Substitution notes: a 79-residue minibinder against a Trm112 family protein

The target is a Trm112 family protein from Verrucomicrobiae, possibly one domain of a longer chain.

Target sequence: MDLSLSPEILARLVCPVTKKPLHLATEEEAVAWTAPEPFEGVLVTDDASHAYPVREGFPVLVAGEALLPNPSAD

Starting binder sequence: MSIKEIKEILEELSELVDEVEKKILIDDDLELIEIGNQIIVVVMKNKEMLENGMEPDAERLMKIYRLVKEKDFKKLLNR

The two are predicted to dock like this:
């Protein structure tokens, strides 16, 4: 049983910078993003403008923790 | 901390969740939105954990509870 991030929880959250809705990135989407610290998943805005790490099953929706575009994925 | 203490804290924070959801949609205060998102996630995940007989994340719950008190977050919601 996986209780990481239900759709009900995700529907209540907003990007702290843009207030846009977020979704869990697919593996394909997630490769576009990187961070100096490890992460277990990516919450990405629906327009793909901002992304945030998921760590230990919890999203880190903090502007200073936002993921960076991955130059290698281009 | 005990399960009773965890449930008491969750009940107190749960009272804020609806108000927080509304406020983060309309307020541009970055700190308010960031703390608001944390309250929503931590409260709802810990409630789900308890409902499914799983061990709640007391450390994260206590961390957000302290932050709510230190920032006097109820006043921020009502300003």
């Amino acid at each position: 049983m996986d209780l990481s991030l239900s759709p009900e929880i995700l529907a209540r959250l907003v990007c702290p910078v843009t207030k846009k809705p977020l979704h869990l990135a697919t593996e394909e989407e997630a490769v576009a993003w990187t961070a100096p610290e490890p992460f277990e998943g990516v919450l990405v805005t629906d327009d793909a403008s901002h992304a945030y790490p998921v760590r230990e099953g919890f999203p880190v929706l903090v502007a200073g923790e936002a993921l960076l575009p991955n130059p290698s994925a281009d | 901390m005990s399960i009773k203490e965890i449930k008491e804290i969750l009940e107190e924070l749960s009272e804020l969740v609806d108000e927080v959801e509304k406020k983060i949609l309309i307020d541009d205060d970055l700190e308010l939105i960031e703390i608001g998102n944390q309250i929503i996630v931590v409260v709802m995940k810990n409630k789900e954990m308890l409902e499914n007989g799983m061990e709640p994340d007391a450390e994260r719950l206590m961390k957000i509870y302290r932050l709510v008190k230190e920032k006097d977050f109820k006043k921020l919601l009502n300003r």

Nothing here was measured: the structures are models, and each verdict on binding is a computed one, taken from how a structure prediction model scored the interface.

The first step was E34I, on helix 2 of the binder. Following E34I, the binder–target complex was predicted to show severely impaired binding, so the working design stayed as it was. E34 had rested against the target's P16 and V62, and its side chain had hydrogen-bonded to the backbone of the target's A63. The model could not place I34 with any confidence. A likely reason is that isoleucine is greasy and cannot make that hydrogen bond.

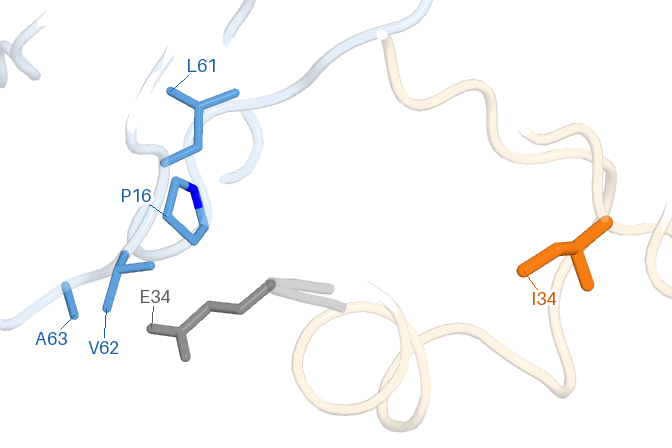
Close-up of E34I laid onto the earlier design's pose, with the old side chain in gray, the new one in orange and target residues P16, L61, V62 and A63 in blue. These views use one predicted model apiece and draw its polar contacts as dashes; the text goes by what most predictions agree on, which may be fewer bonds.

The next step was I26L, on helix 1 of the binder. Note re I26L: predicted to leave affinity for the target about as is, and the substitution was not carried forward. I26 sat at the margin of the interface, with only slight contact to the target's K19, and L26 did the same. Elsewhere, the binder's M49 picked up a contact with the target's F58. Swapping one greasy side chain for another of the same size at an edge position probably changes little.

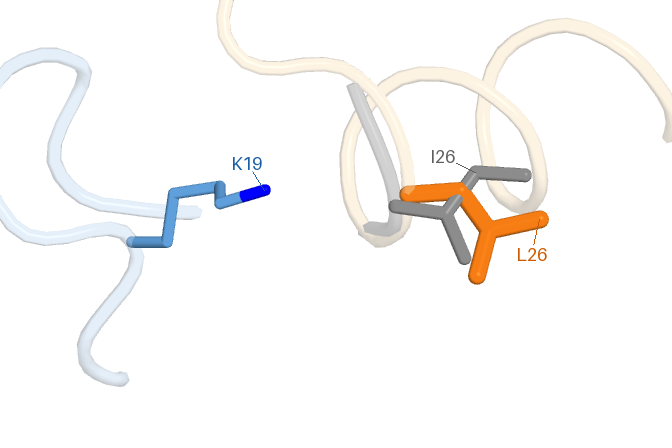
Close-up of I26L, with target residue K19 drawn.

The third step was I24E, also on helix 1. Upon I24E, the complex with the target was expected to form less readily, and the working design was kept. I24 had lain against the target's V14, a greasy partner for a greasy side chain. E24 had no steady contact with the target. Two neighboring contacts went as well: the hydrogen bond from L25's backbone to the target's K19, and the contact between the binder's V42 and the target's F58. The plausible reading is that a charged side chain is a poor match for V14.

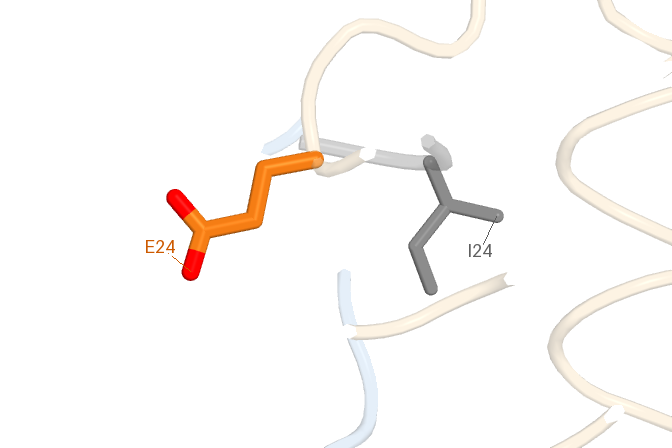
Close-up of I24E, with the old binder laid onto the new pose; no target residue is close enough to be drawn.

The fourth step was E21S, one helical turn before I24. Following E21S, the target was predicted to be bound better than by the working design, so S21 was carried forward. E21 had formed a salt bridge with the target's R12. S21 is smaller and uncharged, and it hydrogen-bonded to R12 instead. The binder's D18 gained a salt bridge with R12, and V17 came into contact with it too. So R12 still had a charged partner, though the contacts alone don't show why this arrangement scored higher.

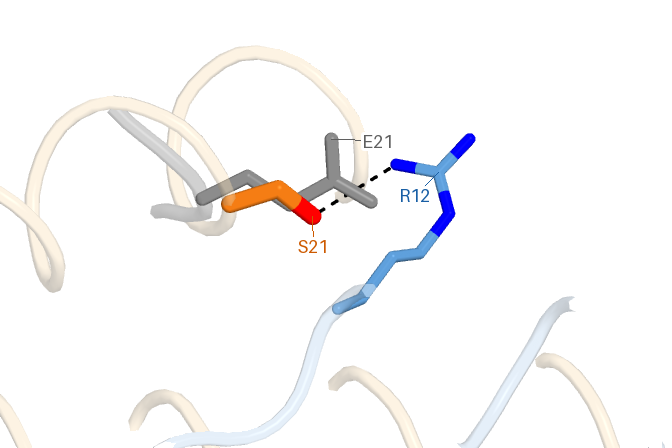
Close-up of E21S, with target residue R12 drawn.

The fifth step was D18P, on helix 1, at the residue that had just paired with R12. With D18P in place, the target was predicted to be engaged about as well as by the working design, and D18 was kept. P18 can't form a salt bridge and made no steady contact with the target. The binder's K45 also lost a hydrogen bond to the backbone of the target's S4. The inference is that the D18–R12 salt bridge adds little here, so it is not a safe explanation for the previous step.

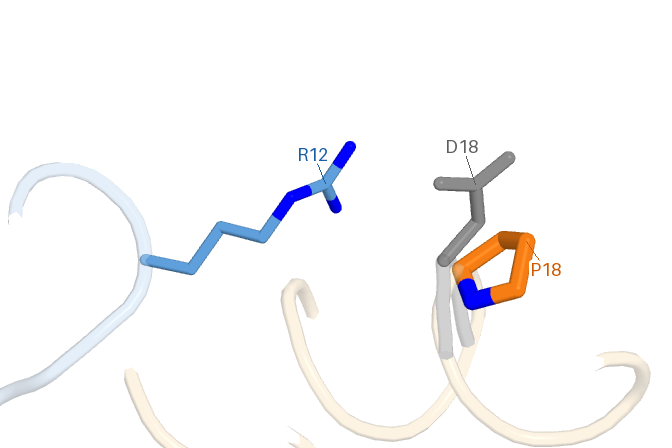
Close-up of D18P, with target residue R12 drawn.

The sixth step was D72N, on helix 4 of the binder. Flag on D72N: a possible no-op for affinity, by the model's estimate, and the working design did not change. Neither D72 nor N72 had a steady contact with the target. The substitution removes a negative charge while keeping nearly the same size, and at this distance from the interface that probably matters little.

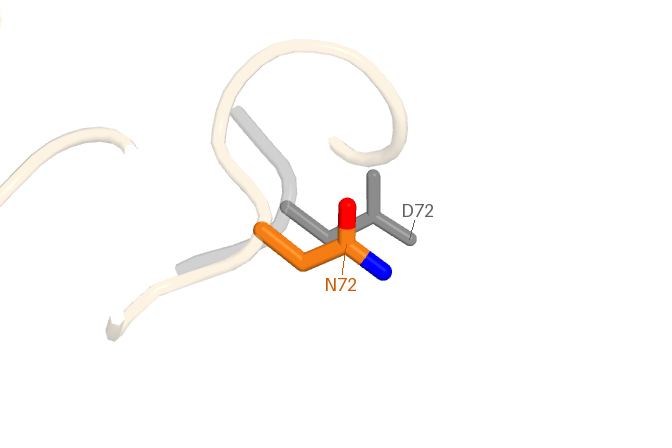
Close-up of D72N; no target residue is close enough to be drawn.

The seventh step was E48P, on helix 2. Following E48P, the binder–target complex was predicted to show essentially unchanged binding, and E48 was kept. E48 had hydrogen-bonded to the target's S6, and P48 had no steady contact. V17's contact with R12, D27's backbone hydrogen bond to K19 and K45's bond to the backbone of S4 also disappeared. The S6 bond therefore looks dispensable in the model. Proline often disturbs helices, though, so an even score is not a strong argument for using it here.

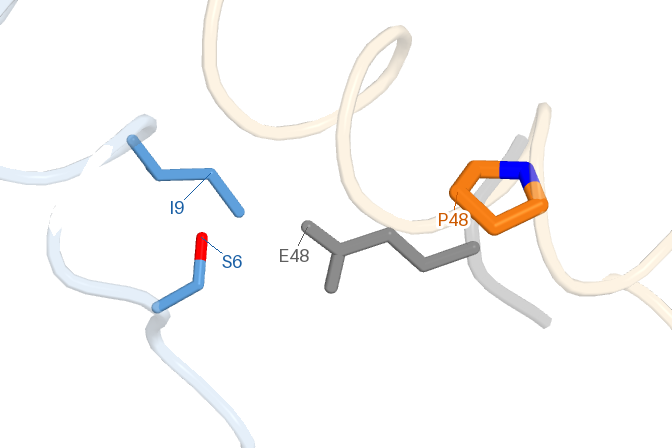
Close-up of E48P, with target residues S6 and I9 drawn.

The eighth step was I24W, back at the helix 1 position facing V14. Note re I24W: predicted to weaken affinity for the target, so I24 stayed. W24 still touched V14, and the binder's E34 gained a contact with P16, but L25's backbone hydrogen bond to K19 was lost. Tryptophan is greasy enough for V14 but much larger than isoleucine, so size is the likely problem.

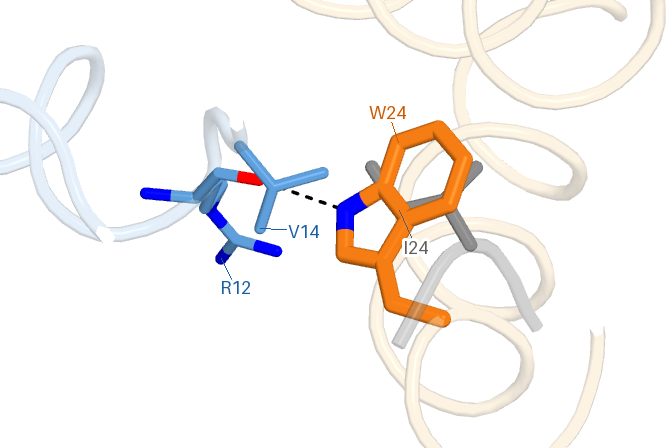
Close-up of I24W, with target residues R12 and V14 drawn.

The ninth step was E70S, in a loop of the binder. Upon E70S, the complex with the target was expected to form more readily, and S70 joined S21 in the working design. Neither E70 nor S70 had a steady contact with the target. Other contacts shifted: E34 now touched P16 and E48 touched I9, while V17 lost R12 and K45 lost its bond to the backbone of S4. The substitution swaps a charged side chain for a small neutral one, but nothing in the contacts explains the gain directly.

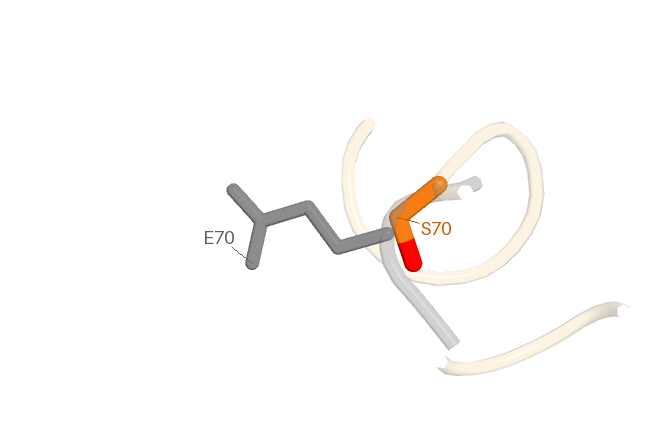
Close-up of E70S; no target residue is close enough to be drawn.

The tenth step combined two substitutions, D28G/I33L, the first in the loop after helix 1 and the second on helix 2. Following D28G/I33L, the target was predicted to be bound far worse than by the working design, so neither was kept. D28 had formed a salt bridge with the target's K19, and G28, with no side chain, had no steady contact. I33 had touched P16 and K19; L33 kept P16, gained V14 and lost K19. The backbone hydrogen bonds from L25 and D27 to K19 vanished too, as did I24's contact with V14. L30 moved against K19, and K45 gained contacts with S4 and G57. Losing the charge pairing with K19 is a reasonable suspect, but the two substitutions were never separated.

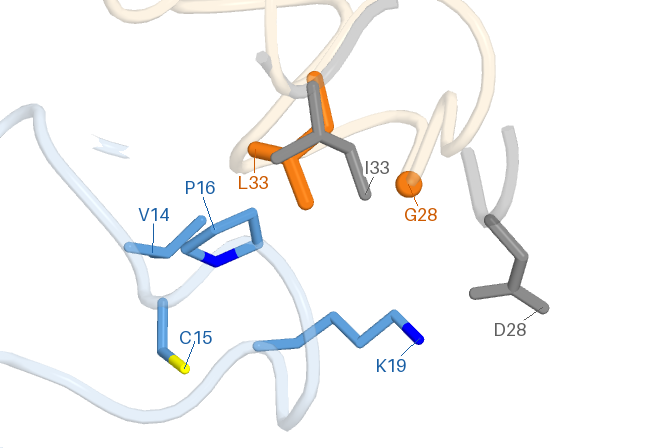
Close-up of D28G/I33L, with target residues V14, C15, P16 and K19 drawn.

The eleventh step tried I24W again, now with S21 and S70 in the background. With I24W in place, the target was predicted to be engaged worse than by the working design, and I24 stayed once more. This time W24 had no steady contact with the target. L25 shifted against V14 and lost its backbone bond to K19, while I26's backbone formed one instead. K45 regained its bond to the backbone of S4, and S21 no longer rested against R12. The same inference holds as before: tryptophan is probably too bulky for this spot.

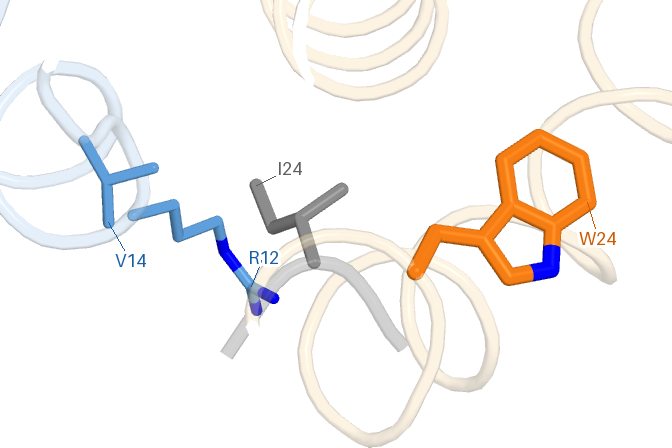
Close-up of I24W, with target residues R12 and V14 drawn.

The twelfth step was M44F, on helix 2. Flag on M44F: a possible affinity loss, by the model's estimate, and M44 was kept. F44 touched the same three target residues as M44 had, E8, I9 and R12. The listed changes were at the binder's E48, which lost its hydrogen bond to S6, its contact with I9 and its proximity to the like-charged E8. One possible reason is that a rigid aromatic ring adapts less well than methionine's flexible chain.

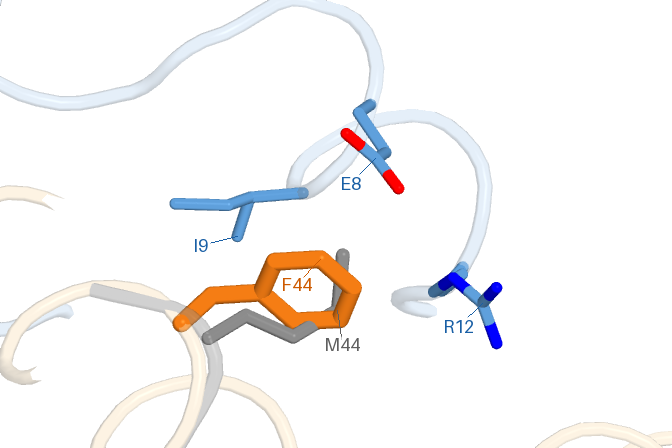
Close-up of M44F, with target residues E8, I9 and R12 drawn.

The thirteenth step was R60N, on helix 3. Following R60N, the binder–target complex was predicted to show impaired binding, so R60 stayed. R60 had formed a salt bridge with the target's E56 and lain against F58. N60 kept only marginal contact with F58, and S21 lost its packing against R12. Asparagine is shorter and carries no charge, so it can't replace the salt bridge, which probably accounts for much of the drop.

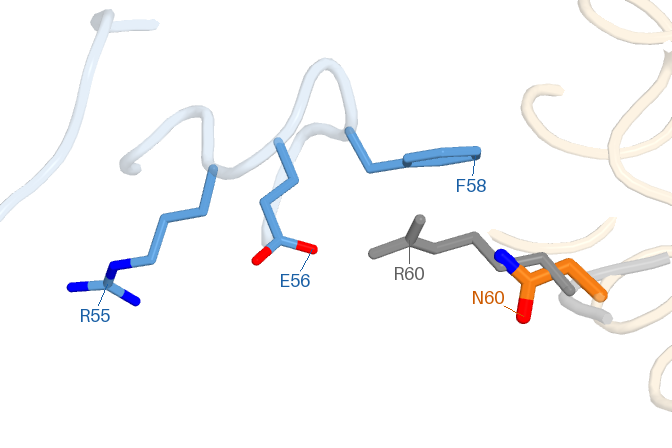
Close-up of R60N, with target residues R55, E56 and F58 drawn.

The fourteenth step was V42L, on helix 2. Note re V42L: predicted to weaken affinity for the target, and V42 was kept. Both V42 and L42 lay against the target's F58, and the only other listed change was that S21 lost its packing against R12. The contacts explain little here. Leucine is slightly larger than valine, so a tight fit beside F58 is possible, but that is a guess.

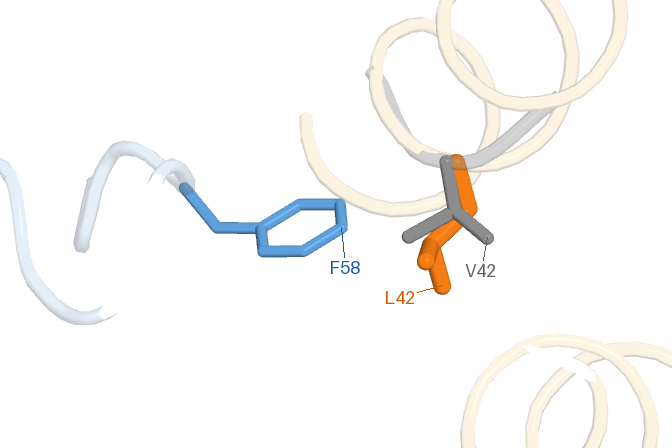
Close-up of V42L, with target residue F58 drawn.

The fifteenth step was M44N, returning to the helix 2 position near E8, I9 and R12. Upon M44N, the complex with the target was expected to form less readily, and M44 stayed again. N44 reached only I9, losing E8 and R12, and S21 lost its packing against R12. Asparagine is shorter and more polar than methionine, so it probably fills this greasy spot less well.

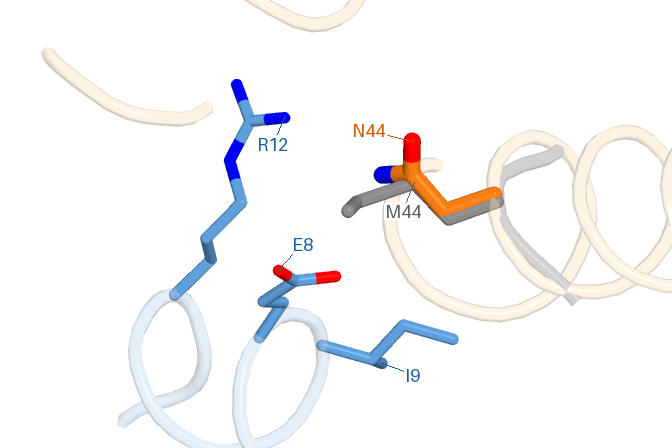
Close-up of M44N, with target residues E8, I9 and R12 drawn.

The sixteenth step combined D27S/V41A, one in the loop after helix 1 and one on helix 2. Following D27S/V41A, the target was predicted to be bound better than by the working design, so both were carried forward. S27 kept the backbone hydrogen bond to K19 that D27 had made, which makes sense because that bond doesn't use the side chain. V41 had touched L13, F58 and P59, while the smaller A41 touched only P59. S21 lost its packing against R12 here as well. The gain came with fewer contacts, and the pair was not tested separately, so neither substitution can claim it.

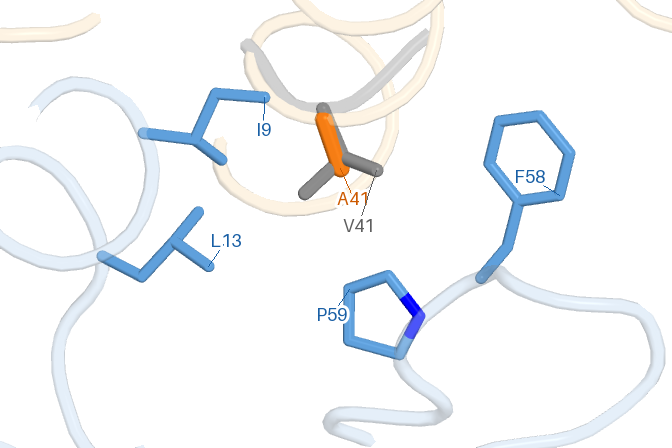
Close-up of V41A, with target residues I9, L13, F58 and P59 drawn.

That was the last step. The best design carries E21S/D27S/V41A/E70S, and it was predicted to bind far better than the starting binder.

Final binder sequence: MSIKEIKEILEELSELVDEVSKKILISDDLELIEIGNQIIAVVMKNKEMLENGMEPDAERLMKIYRLVKSKDFKKLLNR

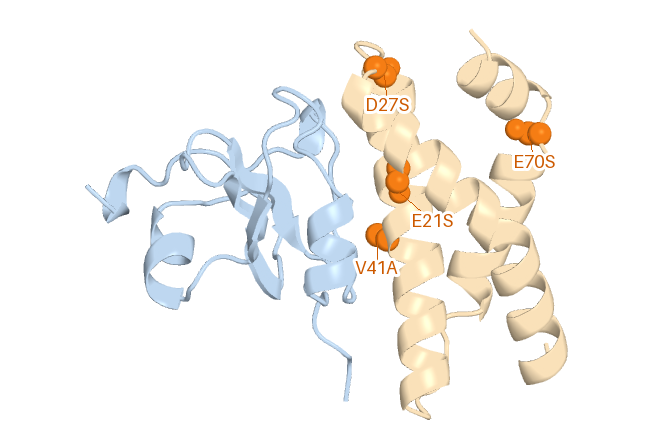
The whole final complex, with the target in pale blue, the binder in pale orange and the side chains that differ from the start shown as orange spheres.

As for what this target wants, the predictions favor a mostly greasy helix 2 with a few well-placed polar and charged groups. At 44, they favor methionine against E8, I9 and R12; phenylalanine and asparagine both scored worse. At 42, they favor valine beside F58 over leucine. At 34, they favor glutamate, which can bond to the backbone of A63, and isoleucine there was the costliest single substitution.

On helix 1, position 24 suits a medium-sized greasy side chain facing V14. Glutamate scored worse, and so did tryptophan in both backgrounds. At 21, a small polar serine near R12 was favored over glutamate. On helix 3, the predictions favor arginine at 60, paired with E56.

K19 seems worth holding through D28 and the backbone of the nearby loop, but D28G was only tried together with I33L, so that lesson is tentative. The gain from D27S/V41A is likewise shared. Positions 18, 26, 48 and 72 tolerated the one substitution tried at each, and E70S helped without touching the target.

What to avoid, on these predictions, is charge against V14, oversized side chains at 24, and the loss of the polar partners for A63 and E56. Contact counting is also a poor guide: D18P lost a salt bridge at no predicted cost, and D27S/V41A improved the score with fewer contacts.